Substitutions in a minibinder against a DUF6916 protein

The starting design was an 84-residue minibinder that set two helices and a loop against its target, a DUF6916 domain-containing protein from the Rhizobium/Agrobacterium group. All structures and outcomes here are a model's predictions, unverified by experiment.

Target sequence: MIGLILDAAKFTPYIGDDFTLTAQETVINAVLAKVVEYPASTAPGAARTAFSLFLCVQHNAFPDIQSGDYAIEHRSLDKIGLAYIERILSPQPDVIRLEVAFN

Starting sequence: SDFGDDDDFSTAEGQRRWNAARREFRRLARRIAERRDEIGYDEAFLRVRDEFLEILREEFGFSMRQIDEARPMMKEDHEEIFGA

Predicted complex (target, then binder):
Amino acid sequence: MIGLILDAAKFTPYIGDDFTLTAQETVINAVLAKVVEYPASTAPGAARTAFSLFLCVQHNAFPDIQSGDYAIEHRSLDKIGLAYIERILSPQPDVIRLEVAFN
Amino acid sequence: SDFGDDDDFSTAEGQRRWNAARREFRRLARRIAERRDEIGYDEAFLRVRDEFLEILREEFGFSMRQIDEARPMMKEDHEEIFGA
């Protein structure tokens, strides 16, 4: 069943929703801000188009978020699982931007 | 292309190599872009391209043909990270 592969389309209905990111004792609530596909950057023959989730967190809630592996959860998506989340530069100082890349 | 499977990004090994290289490209580009106000936008942009081409040759073992094929594949990431 090809539906076992998470692709960008499975996340797009939940843009604007809260996702839960968990690492050890840390639980972070982040809003899915956008889903971006990278068709030109996708390896030929890949099973899915490469995409990224961009998540936002208010800086005053978790100012010290670090890049690392987090369990990602959403109430309507089964078994997203562990993914590496990278904290990236935010042009808005009151917002933390996170990226999760799927190849 | 007259490349064998190992010279092509469409094989399982080629996909793995490209995915790893792309991850490193995005990391490098973001680190340099963070200093774009210090370095200058145009200089930072070109530095990313030049440094990453060297990484492709030396760390990932890409041939010149693979580097030429990869260059347009990096354009989306490069422009996005610099806010174009």
């Amino acid at each position: 069943m090809i539906g076992l592969i998470l692709d960008a389309a499975k996340f797009t209905p939940y843009i604007g929703d809260d996702f839960t990111l968990t690492a050890q004792e840390t639980v972070i609530n982040a809003v899915l801000a956008k889903v971006v596909e990278y068709p030109a950057s996708t390896a030929p023959g890949a099973a899915r188009t490469a995409f990224s989730l961009f998540l936002c967190v208010q800086h005053n809630a978790f100012p010290d978020i670090q890049s690392g592996d987090y369990a990602i959860e959403h109430r309507s998506l089964d078994k997203i699982g562990l993914a590496y989340i990278e904290r990236i530069l935010s042009p808005q100082p009151d917002v933390i931007r996170l990226e999760v890349a799927f190849n | 292309s007259d490349f064998g499977d190992d010279d092509d990004f469409s094989t399982a090994e080629g996909q793995r190599r490209w995915n790893a290289a792309r991850r490193e490209f995005r990391r490098l580009a973001r680190r340099i872009a963070e200093r774009r106000d210090e370095i200058g936008y145009d200089e930072a942009f070109l530095r990313v391209r030049d440094e990453f081409l060297e990484i492709l040759r030396e760390e990932f073992g890409f041939s010149m043909r693979q580097i030429d094929e990869a260059r347009p594949m990096m354009k989306e990431d490069h422009e996005e990270i610099f806010g174009a």

Much of the interface surrounded the target's stretch from Y38 to A46. Binder residues W18, M73 and E76 converged on target S41, in a short helix, while binder F9, S10 and Q15 met the following loop around target P44. Further along binder helix 1, R26 and R30 formed salt bridges with E99 on a target strand.

Each variant carried two substitutions and was compared with the parent sequence, meaning the best design so far. Substitutions were carried forward only after a predicted gain.

1. F to W at position 9, with R to K at position 26, gave a large predicted loss. Binder F9 had rested on target P44 and binder R26 had paired with target E99, but the variant could not be placed reliably. Tryptophan may be too bulky, or lysine too short.

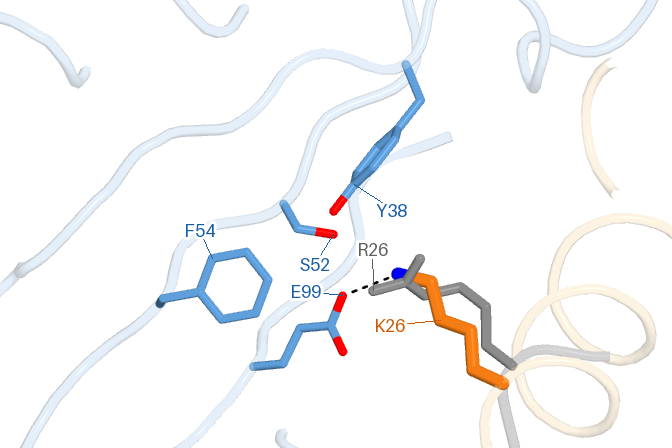
R to K at position 26 near target Y38, S52, F54 and E99, with the old side chain gray, the new one orange and target residues blue. These views use one predicted model apiece and draw its polar contacts as dashes; some don't hold up in repeat predictions, and the text doesn't count them.

2. With S to M at position 10 and E to V at position 76, predicted binding was much weaker. No dependable complex emerged. Binder S10 had touched target P44, while binder E76 had hydrogen-bonded to the target's S41 side chain and A40 and S41 backbone. Valine's side chain cannot make those bonds, a plausible cause.

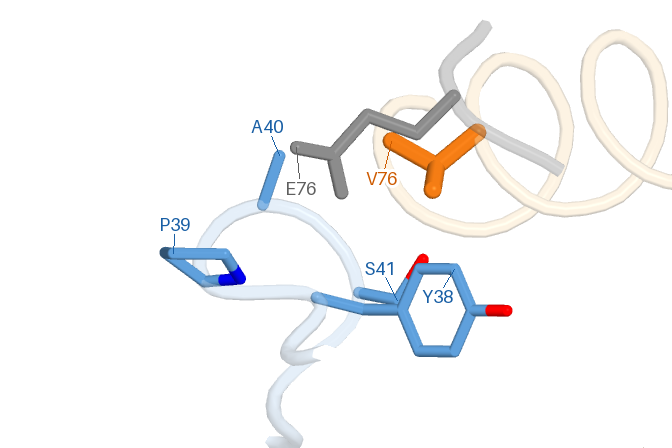
E to V at position 76, beside target Y38, P39, A40 and S41.

3. F to L at position 9 and N to S at position 19 made the design far less likely to bind, by the model. Its placement became uncertain. Both side chains shrank, perhaps loosening their respective contacts with target P44 and N103.

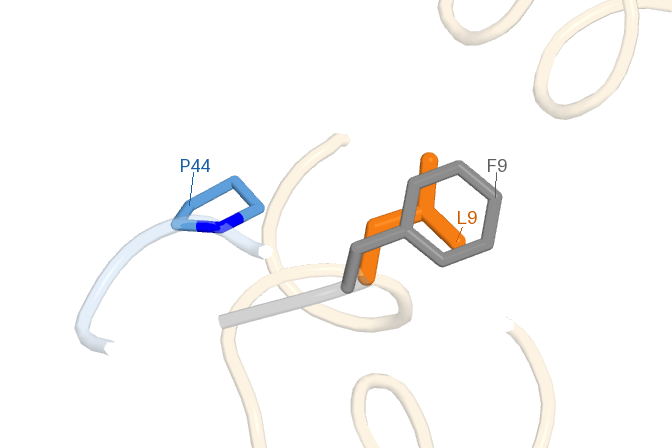
F to L at position 9 near target P44, overlaid on the parent's pose.

4. A large predicted loss followed W to S at position 18 and D to W at position 77. Binder W18 had lain against target S41 and A43 and hydrogen-bonded to the S41 backbone; binder D77 had only grazed target Y38 and S41. Removing one large ring or crowding in another could explain why no clear arrangement remained.

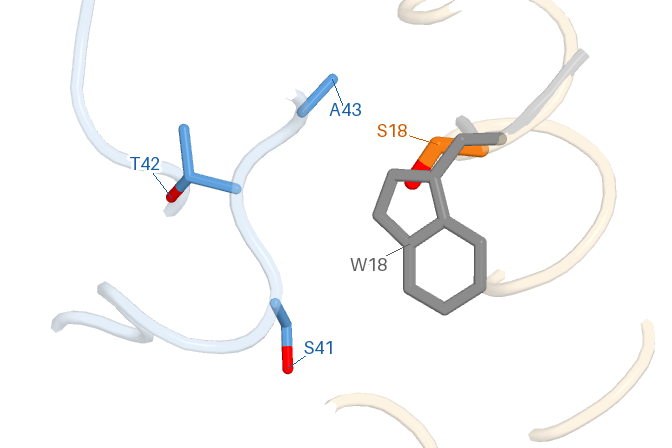
W to S at position 18 near target S41, T42 and A43, overlaid on the parent's pose.

5. E to L at position 34, with G to P at position 40, gave a predicted gain. Binder E34 had touched target L89, yet neither new residue held a steady target contact, so the contacts do not explain the result. Proline may have stiffened its binder loop. This variant became the parent sequence.

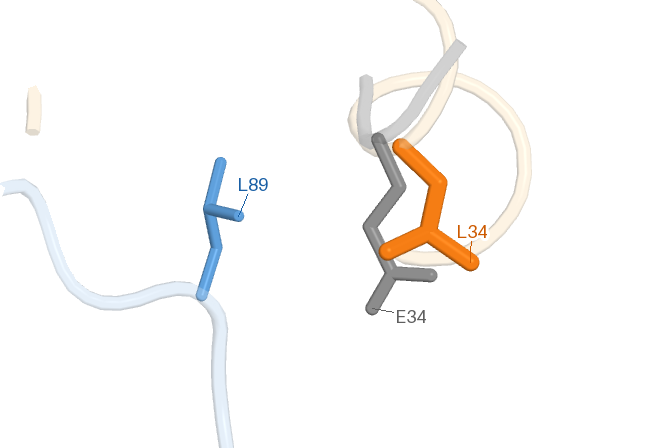
E to L at position 34, with target L89.

6. With M to E at position 64 and E to F at position 80, predicted binding was much stronger, and both substitutions were kept. Binder E80 had leaned on target Y38; F80 reached target V36 as well, and binder R30 gained packing against target E86. An aromatic ring probably suits the largely nonpolar valine and tyrosine better than a carboxylate does. Position 64 had no lasting target contact before or after, though it may have contributed indirectly.

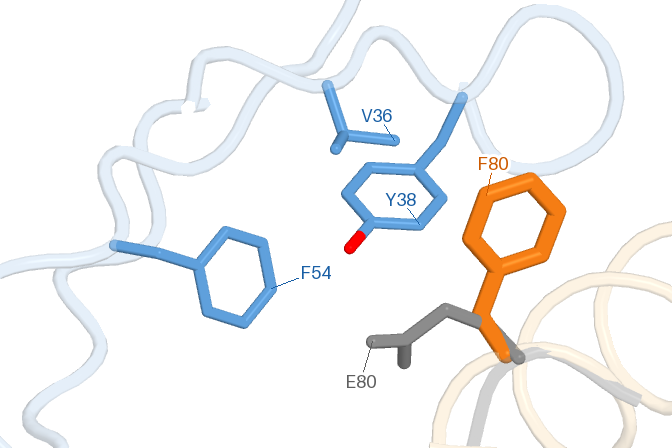
E to F at position 80, beside target V36, Y38 and F54.

7. N to S at position 19 and R to L at position 30 produced a large predicted loss, leaving no trustworthy pose. Binder N19 had met target N103, and binder R30 had formed salt bridges with target E86 and E99 while touching I88. Leucine offers those acids no countercharge, which may have mattered.

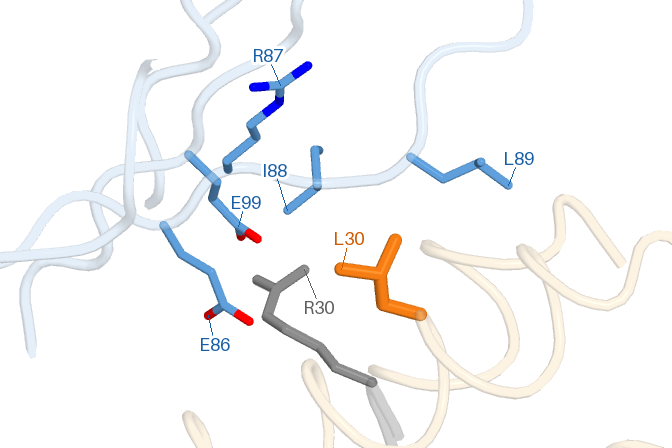
R to L at position 30, near target E86, I88 and E99.

8. After F to W at position 9 and E to A at position 69, predicted binding was far weaker. Binder W9 still rested on target P44, but position 69 lost its glancing contact there. Binder Q15 also lost its packing on target A43 and its hydrogen bond to the G45 backbone, suggesting a disturbed fit along this loop.

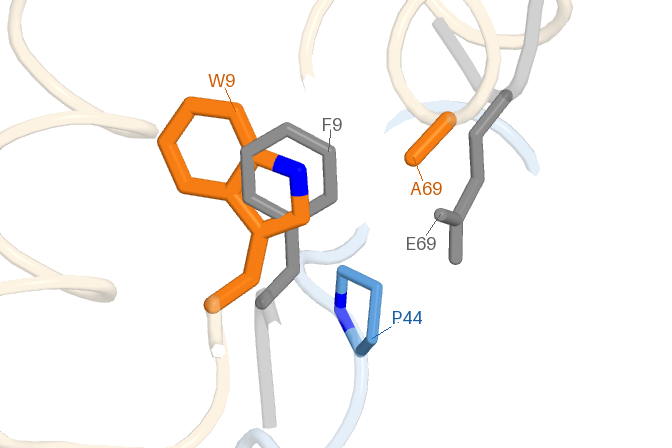
F to W at position 9 and E to A at position 69, with target P44.

9. F to W at position 9 and R to K at position 26, repeated on the current parent sequence, again brought a large predicted loss. These positions had contacted target P44 and E99, respectively, and now no reliable pose was found. Since W9 had allowed one in variant 8, lysine may be a poor replacement for arginine here despite its charge.

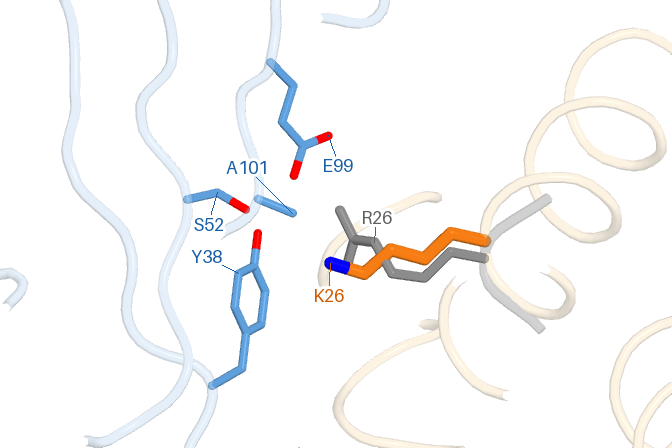
R to K at position 26 near target Y38, S52, E99 and A101, overlaid on the parent's pose.

10. Combining F to L at position 9 with E to A at position 76 made binding much less likely, by the model, and the binder's position unclear. Alanine cannot reproduce glutamate's hydrogen bonds to target A40 and S41, and leucine lacks the flat ring that had met target P44. Either could be responsible.

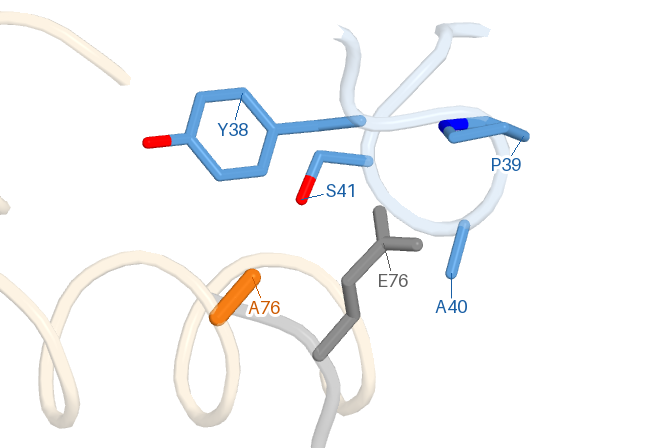
E to A at position 76, beside target Y38, P39, A40 and S41.

11. R to K at position 30 and R to E at position 36 sharply weakened predicted binding. No convincing complex remained. Lysine may not span target E86 and E99 as arginine had. Binder R36 had only brushed target L89, but reversing its charge could be unfavorable near that acidic patch.

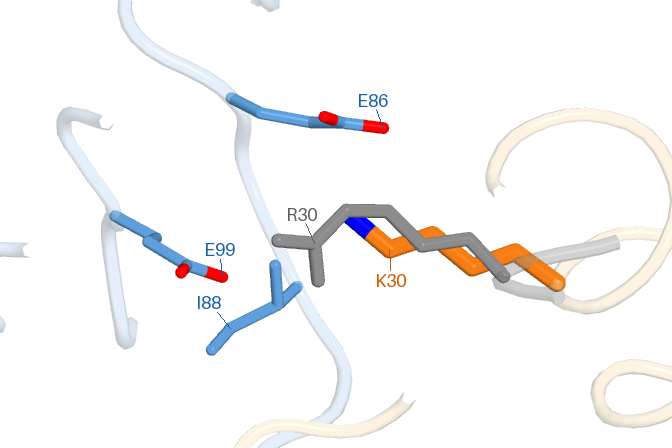
R to K at position 30 near target E86, I88 and E99, overlaid on the parent's pose.

12. For M to R at position 73 with D to A at position 77, the result was a large predicted loss. In the parent, binder M73 packed against target S41 and binder D77 now hydrogen-bonded to it. Adding a bulky charge while deleting a bonding partner may explain why the variant found no settled placement.

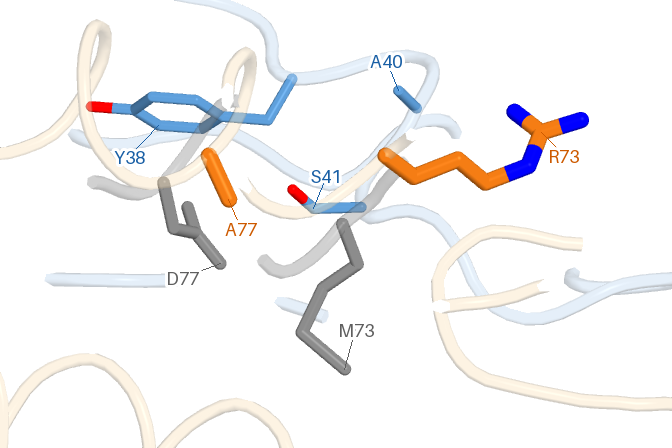
M to R at position 73 and D to A at position 77 near target Y38, A40 and S41, overlaid on the parent's pose.

13. R to L at position 22 and E to M at position 76 left predicted binding much weaker and the pose unresolved. Both original residues had contacted target S41. Methionine roughly matches glutamate's length, so size alone may be insufficient there, although the lost arginine could also matter.

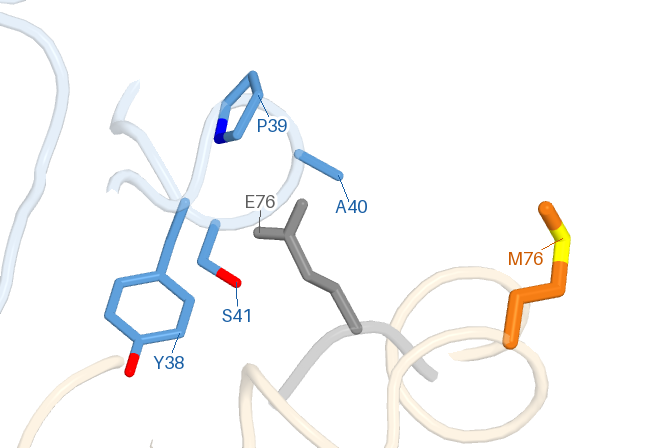
E to M at position 76 near target Y38 through S41, overlaid on the parent's pose.

14. The variant with R to E at position 26 and D to L at position 77 was far less likely to bind, by the model. It lacked a credible pose. Glutamate would probably repel target E99, the arginine's former partner, and leucine could not retain the hydrogen bond to target S41.

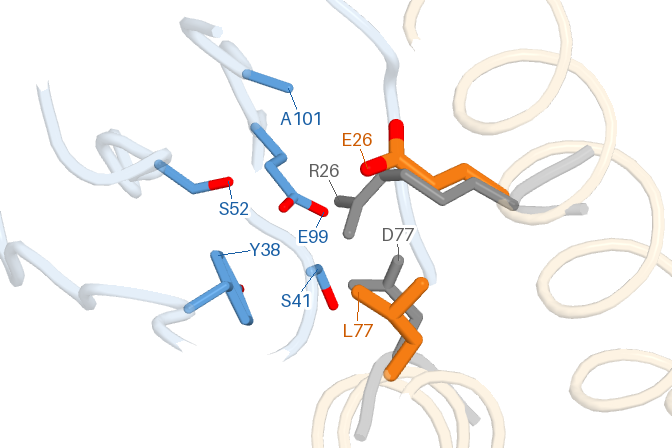
R to E at position 26 and D to L at position 77 near target Y38, S41 and E99, overlaid on the parent's pose.

15. D to A at position 68 and A to M at position 70 strengthened predicted binding, and both entered the parent sequence. Neither position steadily touched the target before or after. Elsewhere, binder S10 regained contact with target P44, and binder E76 lost contact with target P39. These shifts offer no clear explanation; the effect may lie within binder helix 3.

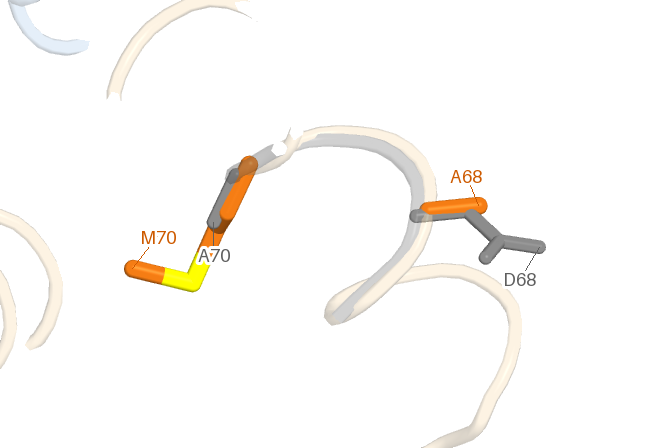
D to A at position 68 and A to M at position 70, with no target residue near enough to draw.

16. Pairing S to I at position 10 with E to L at position 76 caused a large predicted loss. The binder could not be positioned with confidence. Isoleucine may have crowded target P44, where serine had fitted, while leucine removed the carboxylate that had bonded to target A40 and S41.

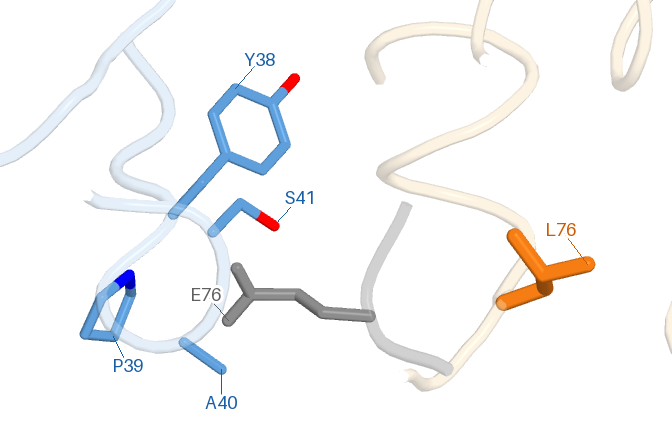
E to L at position 76 near target Y38 through S41, overlaid on the parent's pose.

17. With R to W at position 26 and E to Q at position 76, predicted binding was far weaker and the complex poorly defined. Glutamine can still hydrogen-bond, so target A40 and S41 may prefer a charged acceptor. However, tryptophan's inability to form the salt bridge with target E99 could equally explain the result.

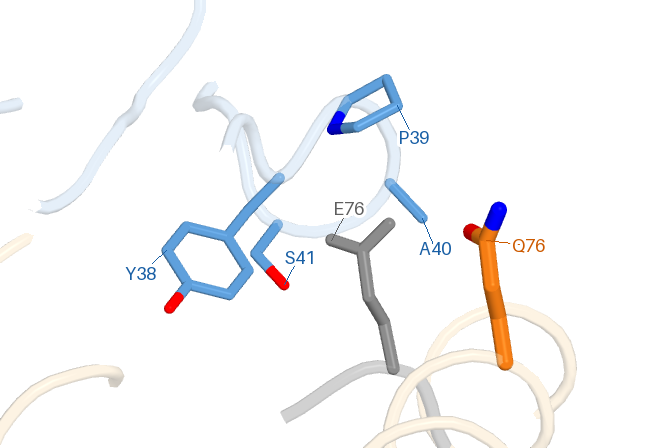
E to Q at position 76 near target Y38 through S41, overlaid on the parent's pose.

18. S to E at position 10 and N to S at position 19 led to a large predicted loss, without a dependable pose. The original residues had touched target P44 and N103, respectively. Every variant containing S19 fared badly, hinting that asparagine's reach matters, though that substitution was never tested alone.

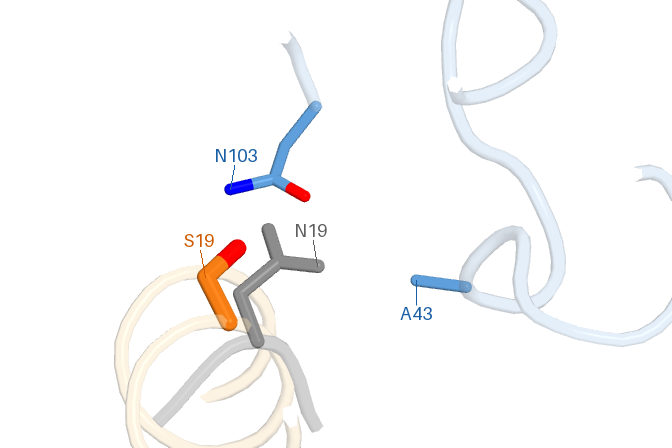
N to S at position 19 near target A43 and N103, overlaid on the parent's pose.

The best design was variant 15, which had a confidently modelled interface and was far more likely to bind than the start, by the model. It carried L34, P40, E64, A68, M70 and F80, and in this complex its L34 did rest against target L89.

Final sequence: SDFGDDDDFSTAEGQRRWNAARREFRRLARRIALRRDEIPYDEAFLRVRDEFLEILREEFGFSERQIAEMRPMMKEDHEFIFGA

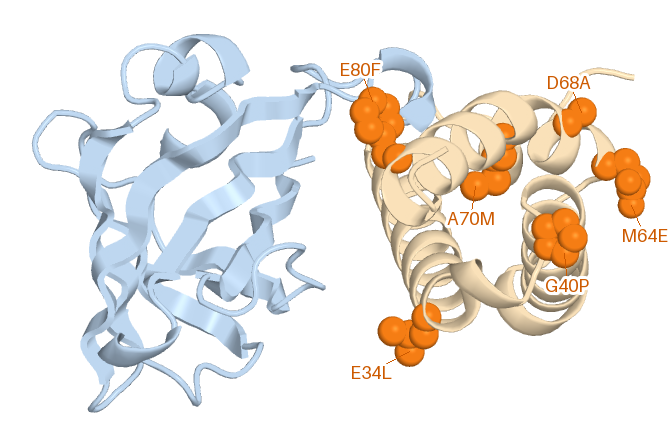
The whole final complex, with the target pale blue, the binder pale orange and side chains that differ from the start as orange spheres.

The predictions favor a binder that surrounds the target's short helix at A40 and S41 with hydrogen-bond partners: glutamate at binder position 76, aspartate at 77 and tryptophan at 18, supported by packing from R22 and M73. They favor arginine at binder positions 26 and 30, facing the acidic patch of target E86 and E99, and probably an aromatic ring at 80, against target V36 and Y38. Binder F9, S10 and Q15 hold the target's P44 loop, while binder N19 and R22 meet target N103.

Because substitutions came in pairs, these individual preferences remain inferences. Still, the predictions argue against nonpolar residues at binder positions 76 and 77, against replacing either salt-bridging arginine, even with lysine, and against resizing the side chains at 9, 10, 18 and 19. Every predicted gain left those residues intact.